A patch of protein surface that mixes hydrocarbon, amides and charges poses a problem of compromise: a binder has to cover the greasy parts while giving partners to the polar groups it takes out of water. The patch in this case lay on the helices and loops of an XRE family transcriptional regulator from Eubacteriales, and the binder was a nanobody. All complexes were modeled, and every binding outcome is a prediction drawn from those models.

Target sequence: MKGGVNLYKKFESLLKERNVTAYQVSKNTGIATATLSEWKKGTYTPKADKLLKIAQYFEVPIEYFLEKRDEINE

Starting nanobody, numbered sequentially rather than by an antibody scheme: QVQLQESGGGLVQPGGSLRLSCTASESLLSFVTVGWYRQISGKERELVARIRILIGITDYSDSVKGRFTITRDNTKNTVYLQMNSLKRGDTAVYYCNAGWFVGLEKNDIWGQGTQVTVSS

Predicted structure:
């Protein structure tokens, strides 16, 4: 079980929903394109400081990325 | 309690310049956005300019692009609106607004407003 893969899927959903590229996110947040690439590959998981920048770019609460994985019978 | 203090409004001739300041009672890094809205007499408040504090992205209304510039100084907890090439149609009360999240809920607060009057 890997929380990093689920987290990247949430990022990817925002890219699609808002019709923006990871490159545009990199330019507007200052997060290197290589960092986003390593995240996609699963060799890196962003920490809170980078997640805050990404959340601010999309204007969503950081809690969007922090949803619980196991909601039994919900 | 978060408070915003605007300053810099006043009377100016067409073609003139003013700089508005919005100083927050706490760190700007507590906010997602800080921006300027204006209320022209008889109309609803409208966006002028806003900035996403952490990442520095700015947004402007079409009516002010190229004439107004929003900037931030995180060390002074202050957001500025530099207004150049002012026109009579820019006459309005200008309000600072700051927005943030508490959990999943979006919150904001308004300043008291500062009058800008462009008249000869």
């Amino acid at each position: 079980m890997k929380g990093g893969v689920n987290l990247y899927k949430k990022f990817e959903s925002l890219l699609k929903e808002r019709n923006v590229t990871a490159y545009q996110v990199s330019k507007n947040t200052g997060i290197a394109t290589a960092t986003l690439s390593e995240w996609k590959k699963g060799t890196y998981t962003p920490k809170a400081d980078k997640l805050l920048k990404i959340a601010q770019y999309f204007e969503v609460p950081i809690e969007y990325f922090l949803e619980k994985r196991d909601e039994i019978n919900e | 309690q978060v408070q915003l203090q605007e300053s810099g409004g006043g009377l100016v001739q067409p073609g003139g310049s003013l700089r508005l300041s919005c100083t927050a009672s706490e760190s700007l890094l507590s906010f997602v956005t800080v921006g300027w809205y204006r209320q022209i007499s008889g109309k609803e408040r409208e966006l002028v300019a806003r900035i996403r504090i952490l990442i520095g992205i700015t947004d402007y209304s079409d009516s002010v692009k190229g004439r107004f510039t929003i900037t931030r100084d995180n060390t002074k907890n202050t957001v500025y609106l530099q207004m150049n090439s002012l026109k009579r149609g820019d006459t309005a009360v200008y309000y600072c607004n700051a927005g943030w999240f508490v959990g999943l809920e979006k919150n904001d607060i308004w300043g008291q407003g500062t009058q800008v009057t462009v008249s000869s």

The nanobody's CDR2 loop lay against target Q56, hydrogen-bonding to it through the backbone of residues 53 to 55, while binder R50 and R52 formed salt bridges with target E59. CDR1 also met Q56, and CDR3 covered the target around P61. Each round mutated the parent, the best design so far.

Round 1 made I55->G in CDR2, where the isoleucine lay against target K53 and Y57. The variant scored far below the parent and had no reliable binding pose. Glycine probably both removed nonpolar cover and loosened the backbone that bonded to Q56.

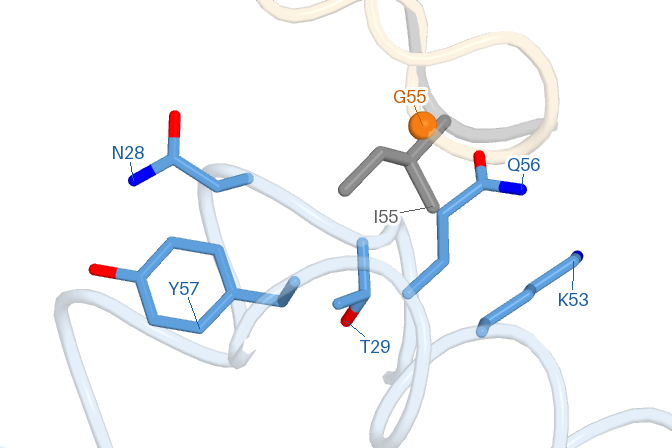
I55->G overlaid on the parent's pose near target K53, Q56 and Y57, with the old side chain gray, the new residue orange and target residues blue. Here and below, any dashes link polar atoms that lie close in one sampled model; the text goes by what most predictions agree on, which may be fewer bonds.

Round 2 tried G103->K at a CDR3 glycine that grazed target P61 and E63. This was computed to be strongly unfavorable, and the model could not place the nanobody with confidence. Although lysine might have paired with E63, the loop may need glycine's small size or backbone freedom.

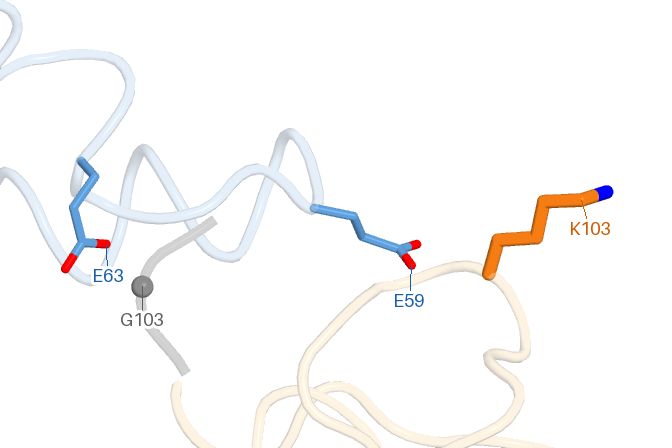
G103->K overlaid on the parent's pose, with target E59 and E63.

In round 3, F31->L replaced a CDR1 ring that only brushed target Q56. The variant scored level with the parent and was not kept. Leucine was just as peripheral, suggesting that the ring contributed little.

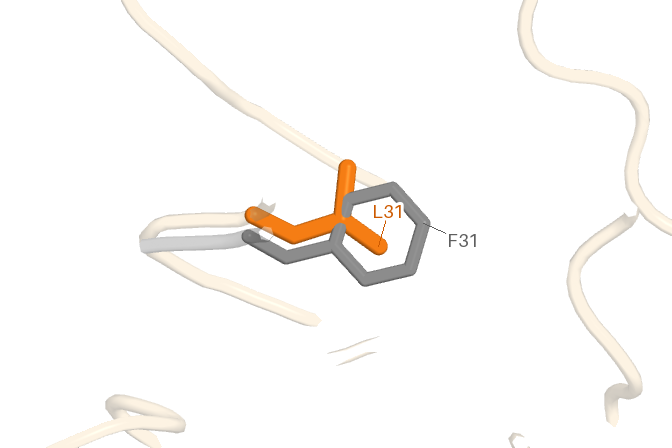
F31->L, with no target residue close enough to draw.

Round 4 paired T33->W, in slight contact with target E59, with G103->S beside target P61 and E63. The pair scored far below the parent, without a dependable pose. Either a bulky indole or the loss of glycine could have been responsible.

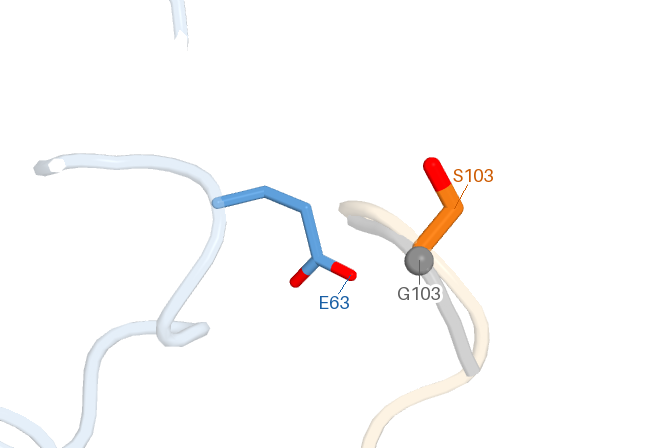
G103->S beside target E63.

Round 5 introduced L104->I in CDR3, where leucine rested on target P61 and E63. The computed effect was neutral, and the parent stayed. Isoleucine held P61 but not E63, so that contact apparently mattered little to leucine.

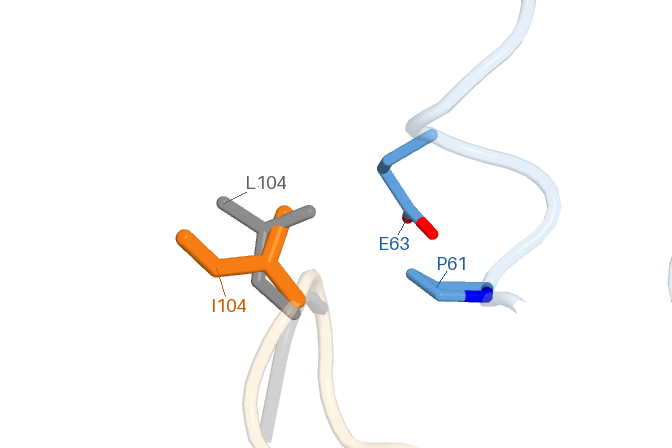
L104->I with target P61 and E63.

Round 6 made the reverse exchange in CDR2, I57->L, against target N28 and Y57. It scored above the parent and was carried forward. The partners were unchanged, so contacts did not explain the gain; moving the branch point outward may have eased the fit against the tyrosine ring.

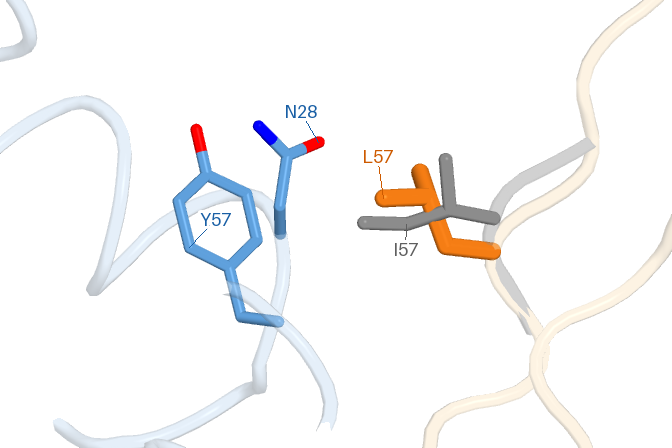
I57->L with target N28 and Y57.

Round 7 combined T33->A, I53->L, L54->H and G103->T. Binder T33 and G103 had only marginal contacts, I53 and L54 bonded to target Q56 through their backbones, and L54 also leaned on target L52 and K53. The set was computed to be highly unfavorable, with no trustworthy pose. Polar histidine on a nonpolar patch was one suspect and the replaced glycine another.

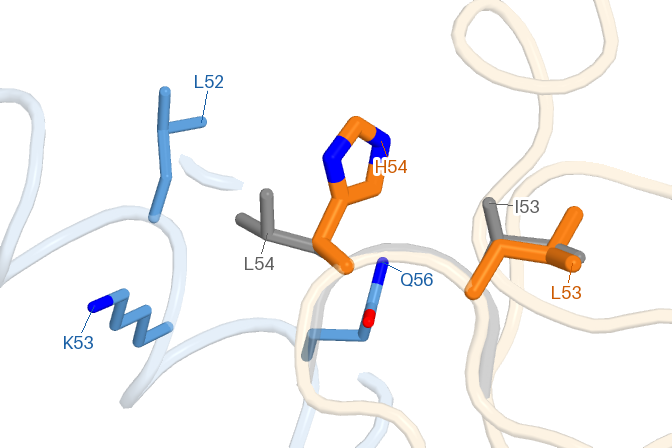
L54->H and I53->L overlaid on the parent's pose, with target L52, K53 and Q56.

Round 8 brought together V32->N, L54->I, I55->L and L104->V, at residues lying respectively on target Q56, L52 and K53, K53 and Y57, and P61 and E63. The variant scored below the parent. Binder N32 gained a backbone bond to Q56 and L55 reached target T29, but I54 left target L52 and K53, V104 left E63, and binder I53 lost its bond to Q56. Even conservative swaps may have unseated CDR2, though no mutation was isolated.

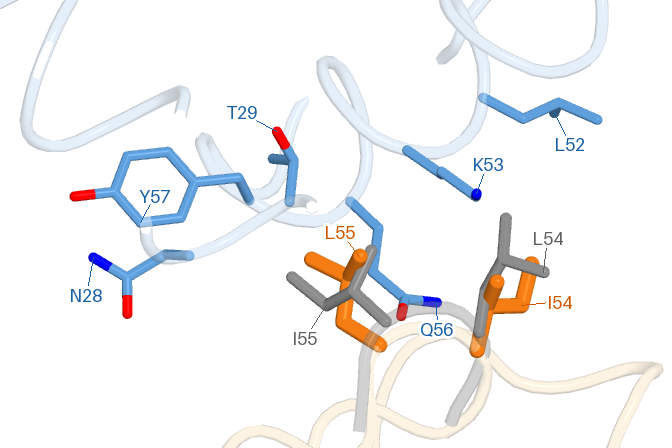
I55->L and L54->I with target T29, L52, K53, Q56 and Y57.

Round 9 joined T33->H, at the edge of target E59, to L54->G, on target L52 and K53. The result scored far below the parent. Histidine hydrogen-bonded to E59, but glycine scarcely met the target, and the bond from binder I53 to Q56 disappeared. One new polar contact seemingly could not repay the lost leucine packing.

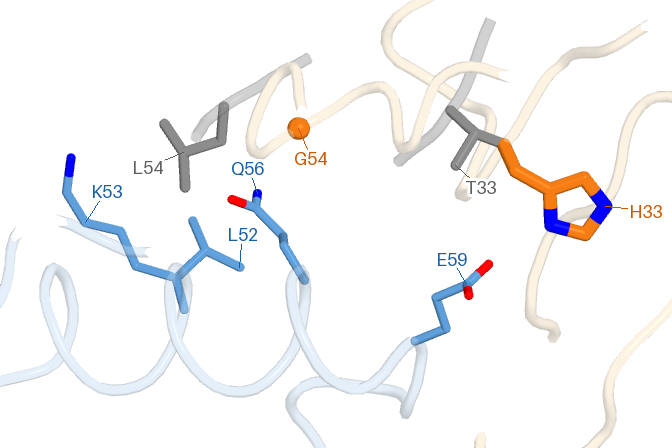
L54->G and T33->H with target L52, K53, Q56 and E59.

Round 10 altered CDR3 with V102->R, at a residue without persistent target contact, and L104->W, over target P61 and E63. The pair was computed to be favorable and became the parent. Arginine found no steady partner, whereas tryptophan extended to target Y64, E67 and R69 and hydrogen-bonded to E67. The indole, with its broad face and NH donor, was the likelier contributor, although it was not tested alone.

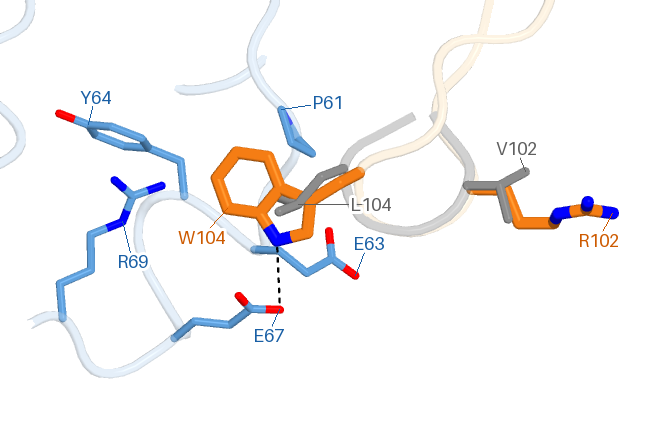
L104->W and V102->R with target P61, E63, Y64, E67 and R69.

Round 11 made V32->M, T33->S, G99->V and F101->W. Binder V32 touched target Q56, T33 skimmed E59, G99 had no regular partner, and F101 covered E59, V60 and P61. This variant scored above the parent, and all its mutations were kept. M32 lay along Q56 and E59 and bonded to Q56 through its backbone, W101 retained phenylalanine's partners, and S33 and V99 made no lasting contact. Broader packing may have offset binder R52's loss of its salt bridge to E59, but the credit could not be divided.

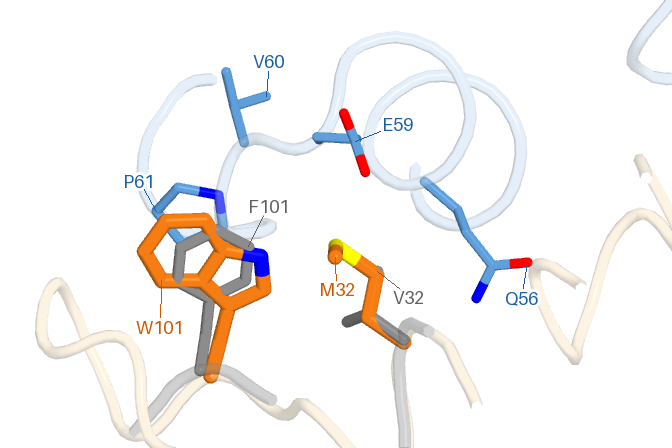
F101->W and V32->M with target Q56, E59, V60 and P61.

Round 12 tested W101->N, removing the ring from target E59, V60 and P61. The mutation was computed to be unfavorable. Asparagine instead touched target L52, hydrogen-bonded to Q56 and paired its backbone with that of target I62, while binder M32 and I53 lost their bonds to Q56. The rearranged hydrogen bonds were apparently a poor trade for aromatic cover of valine and proline.

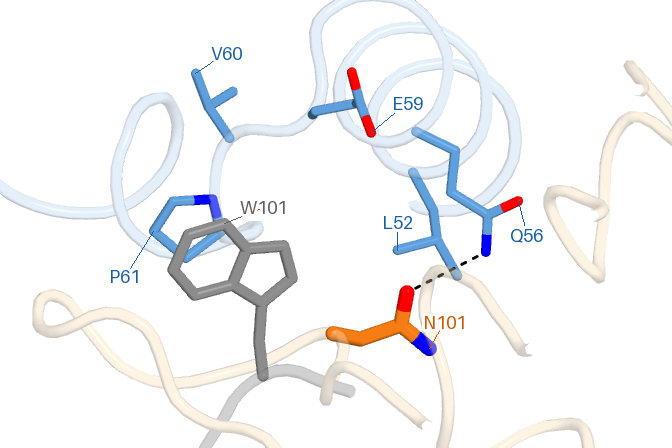
W101->N with target L52, Q56, E59, V60 and P61.

Round 13 coupled M32->L with R52->T. Both old residues lay on target Q56 and E59, and the arginine also bonded to the backbone of target Y57. The variant scored far below the parent. L32 kept its packing but lost its backbone bond, T52 hardly reached Q56, and a new salt bridge from binder K106 to E59 did not make up the difference. Threonine was probably too short for arginine's role, though leucine may have shared the cost.

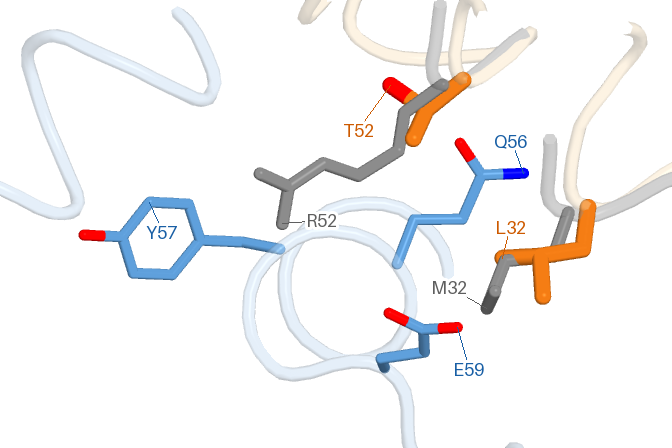
M32->L and R52->T with target Q56, Y57 and E59.

Round 14 made L54->Y, against target L52 and K53, and L57->R, against target N28 and Y57. The computed effect was strongly unfavorable, and no convincing pose emerged. Larger, more polar groups may have been hard to bury where the leucines had fitted.

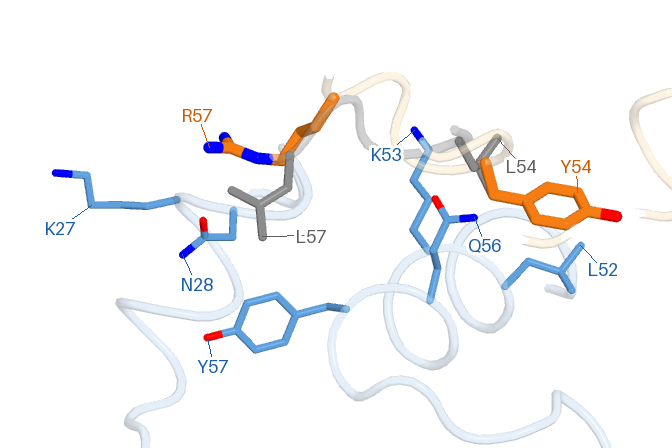
L54->Y and L57->R with target N28, L52, K53, Q56 and Y57.

Round 15 revisited F31->L, at the fringe of target Q56, alongside R52->H, at the arginine spanning target Q56, Y57 and E59. It scored below the parent. Histidine touched Q56 and hydrogen-bonded to E59, but the bond to Y57's backbone was gone, as was binder R50's salt bridge. Since F31->L had been neutral earlier, the shorter side chain at 52 was the likelier cause.

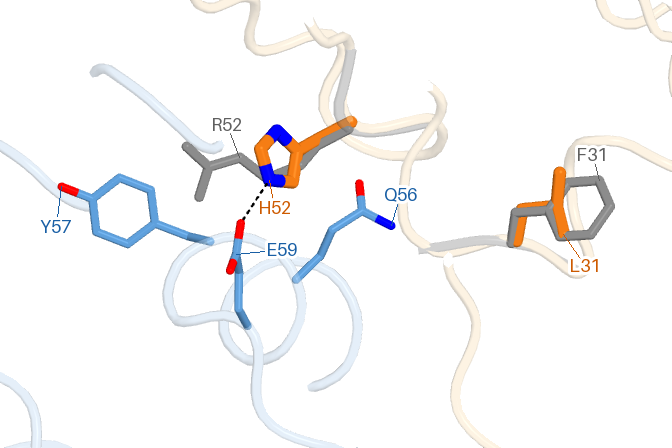
R52->H and F31->L with target Q56, Y57 and E59.

In round 16, M32->Y changed the residue lying along target Q56 and E59. The variant scored far below the parent. Tyrosine preserved methionine's contacts, yet binder I53 lost its bond to Q56, suggesting that the rigid ring displaced neighboring CDR2.

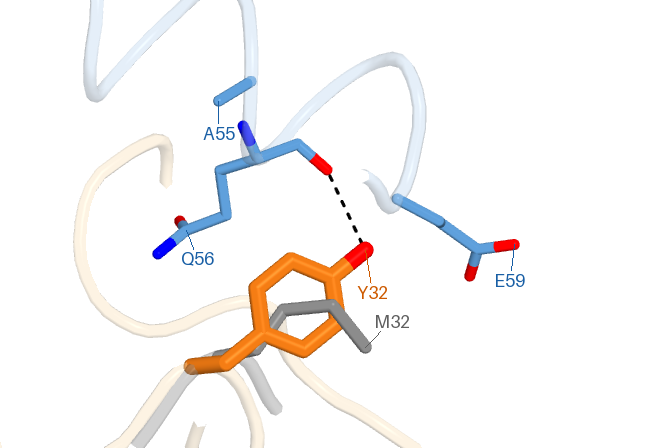
M32->Y with target A55, Q56 and E59.

The best design was therefore the product of round 11, carrying V32->M, T33->S, I57->L, G99->V, F101->W, V102->R and L104->W. It scored far above the starting nanobody, with a confidently modeled interface.

Final sequence: QVQLQESGGGLVQPGGSLRLSCTASESLLSFMSVGWYRQISGKERELVARIRILIGLTDYSDSVKGRFTITRDNTKNTVYLQMNSLKRGDTAVYYCNAVWWRGWEKNDIWGQGTQVTVSS

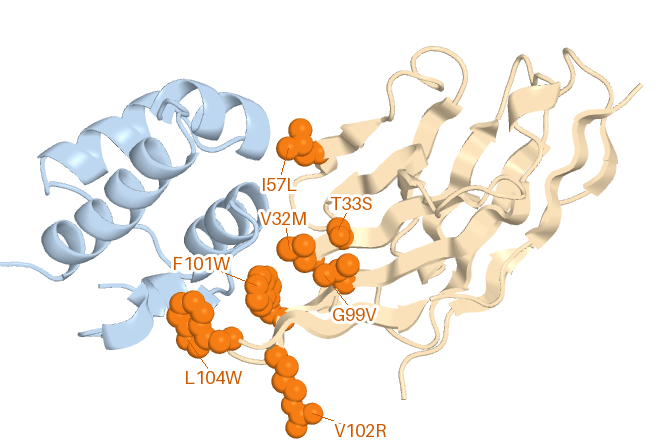
The final complex, with the target pale blue, the binder pale orange and side chains that differ from the start as orange spheres.

For this target, the predictions favored a binder whose backbone at 32 and 53 to 55 hydrogen-bonded to target Q56; every variant modeled in a pose without the bond from I53 scored below its parent. Around that anchor they favored aliphatic side chains: L54 on target L52 and K53, I55 on target K53 and Y57, L57 on target N28 and Y57, and flexible M32 along Q56 and E59. Binder R50 supplied charge for E59, and R52 the reach to the target backbone. In CDR3, tryptophans at 101 and 104 covered the target from E59 to E67.

The predictions argued against glycine at 55, tyrosine at 32 and a small polar residue at 101. Less certainly, because mutations mostly came together, they also argued against replacing L54, shortening R52 or giving G103 a side chain. New hydrogen bonds and salt bridges brought no predicted gain in variants that lost established packing.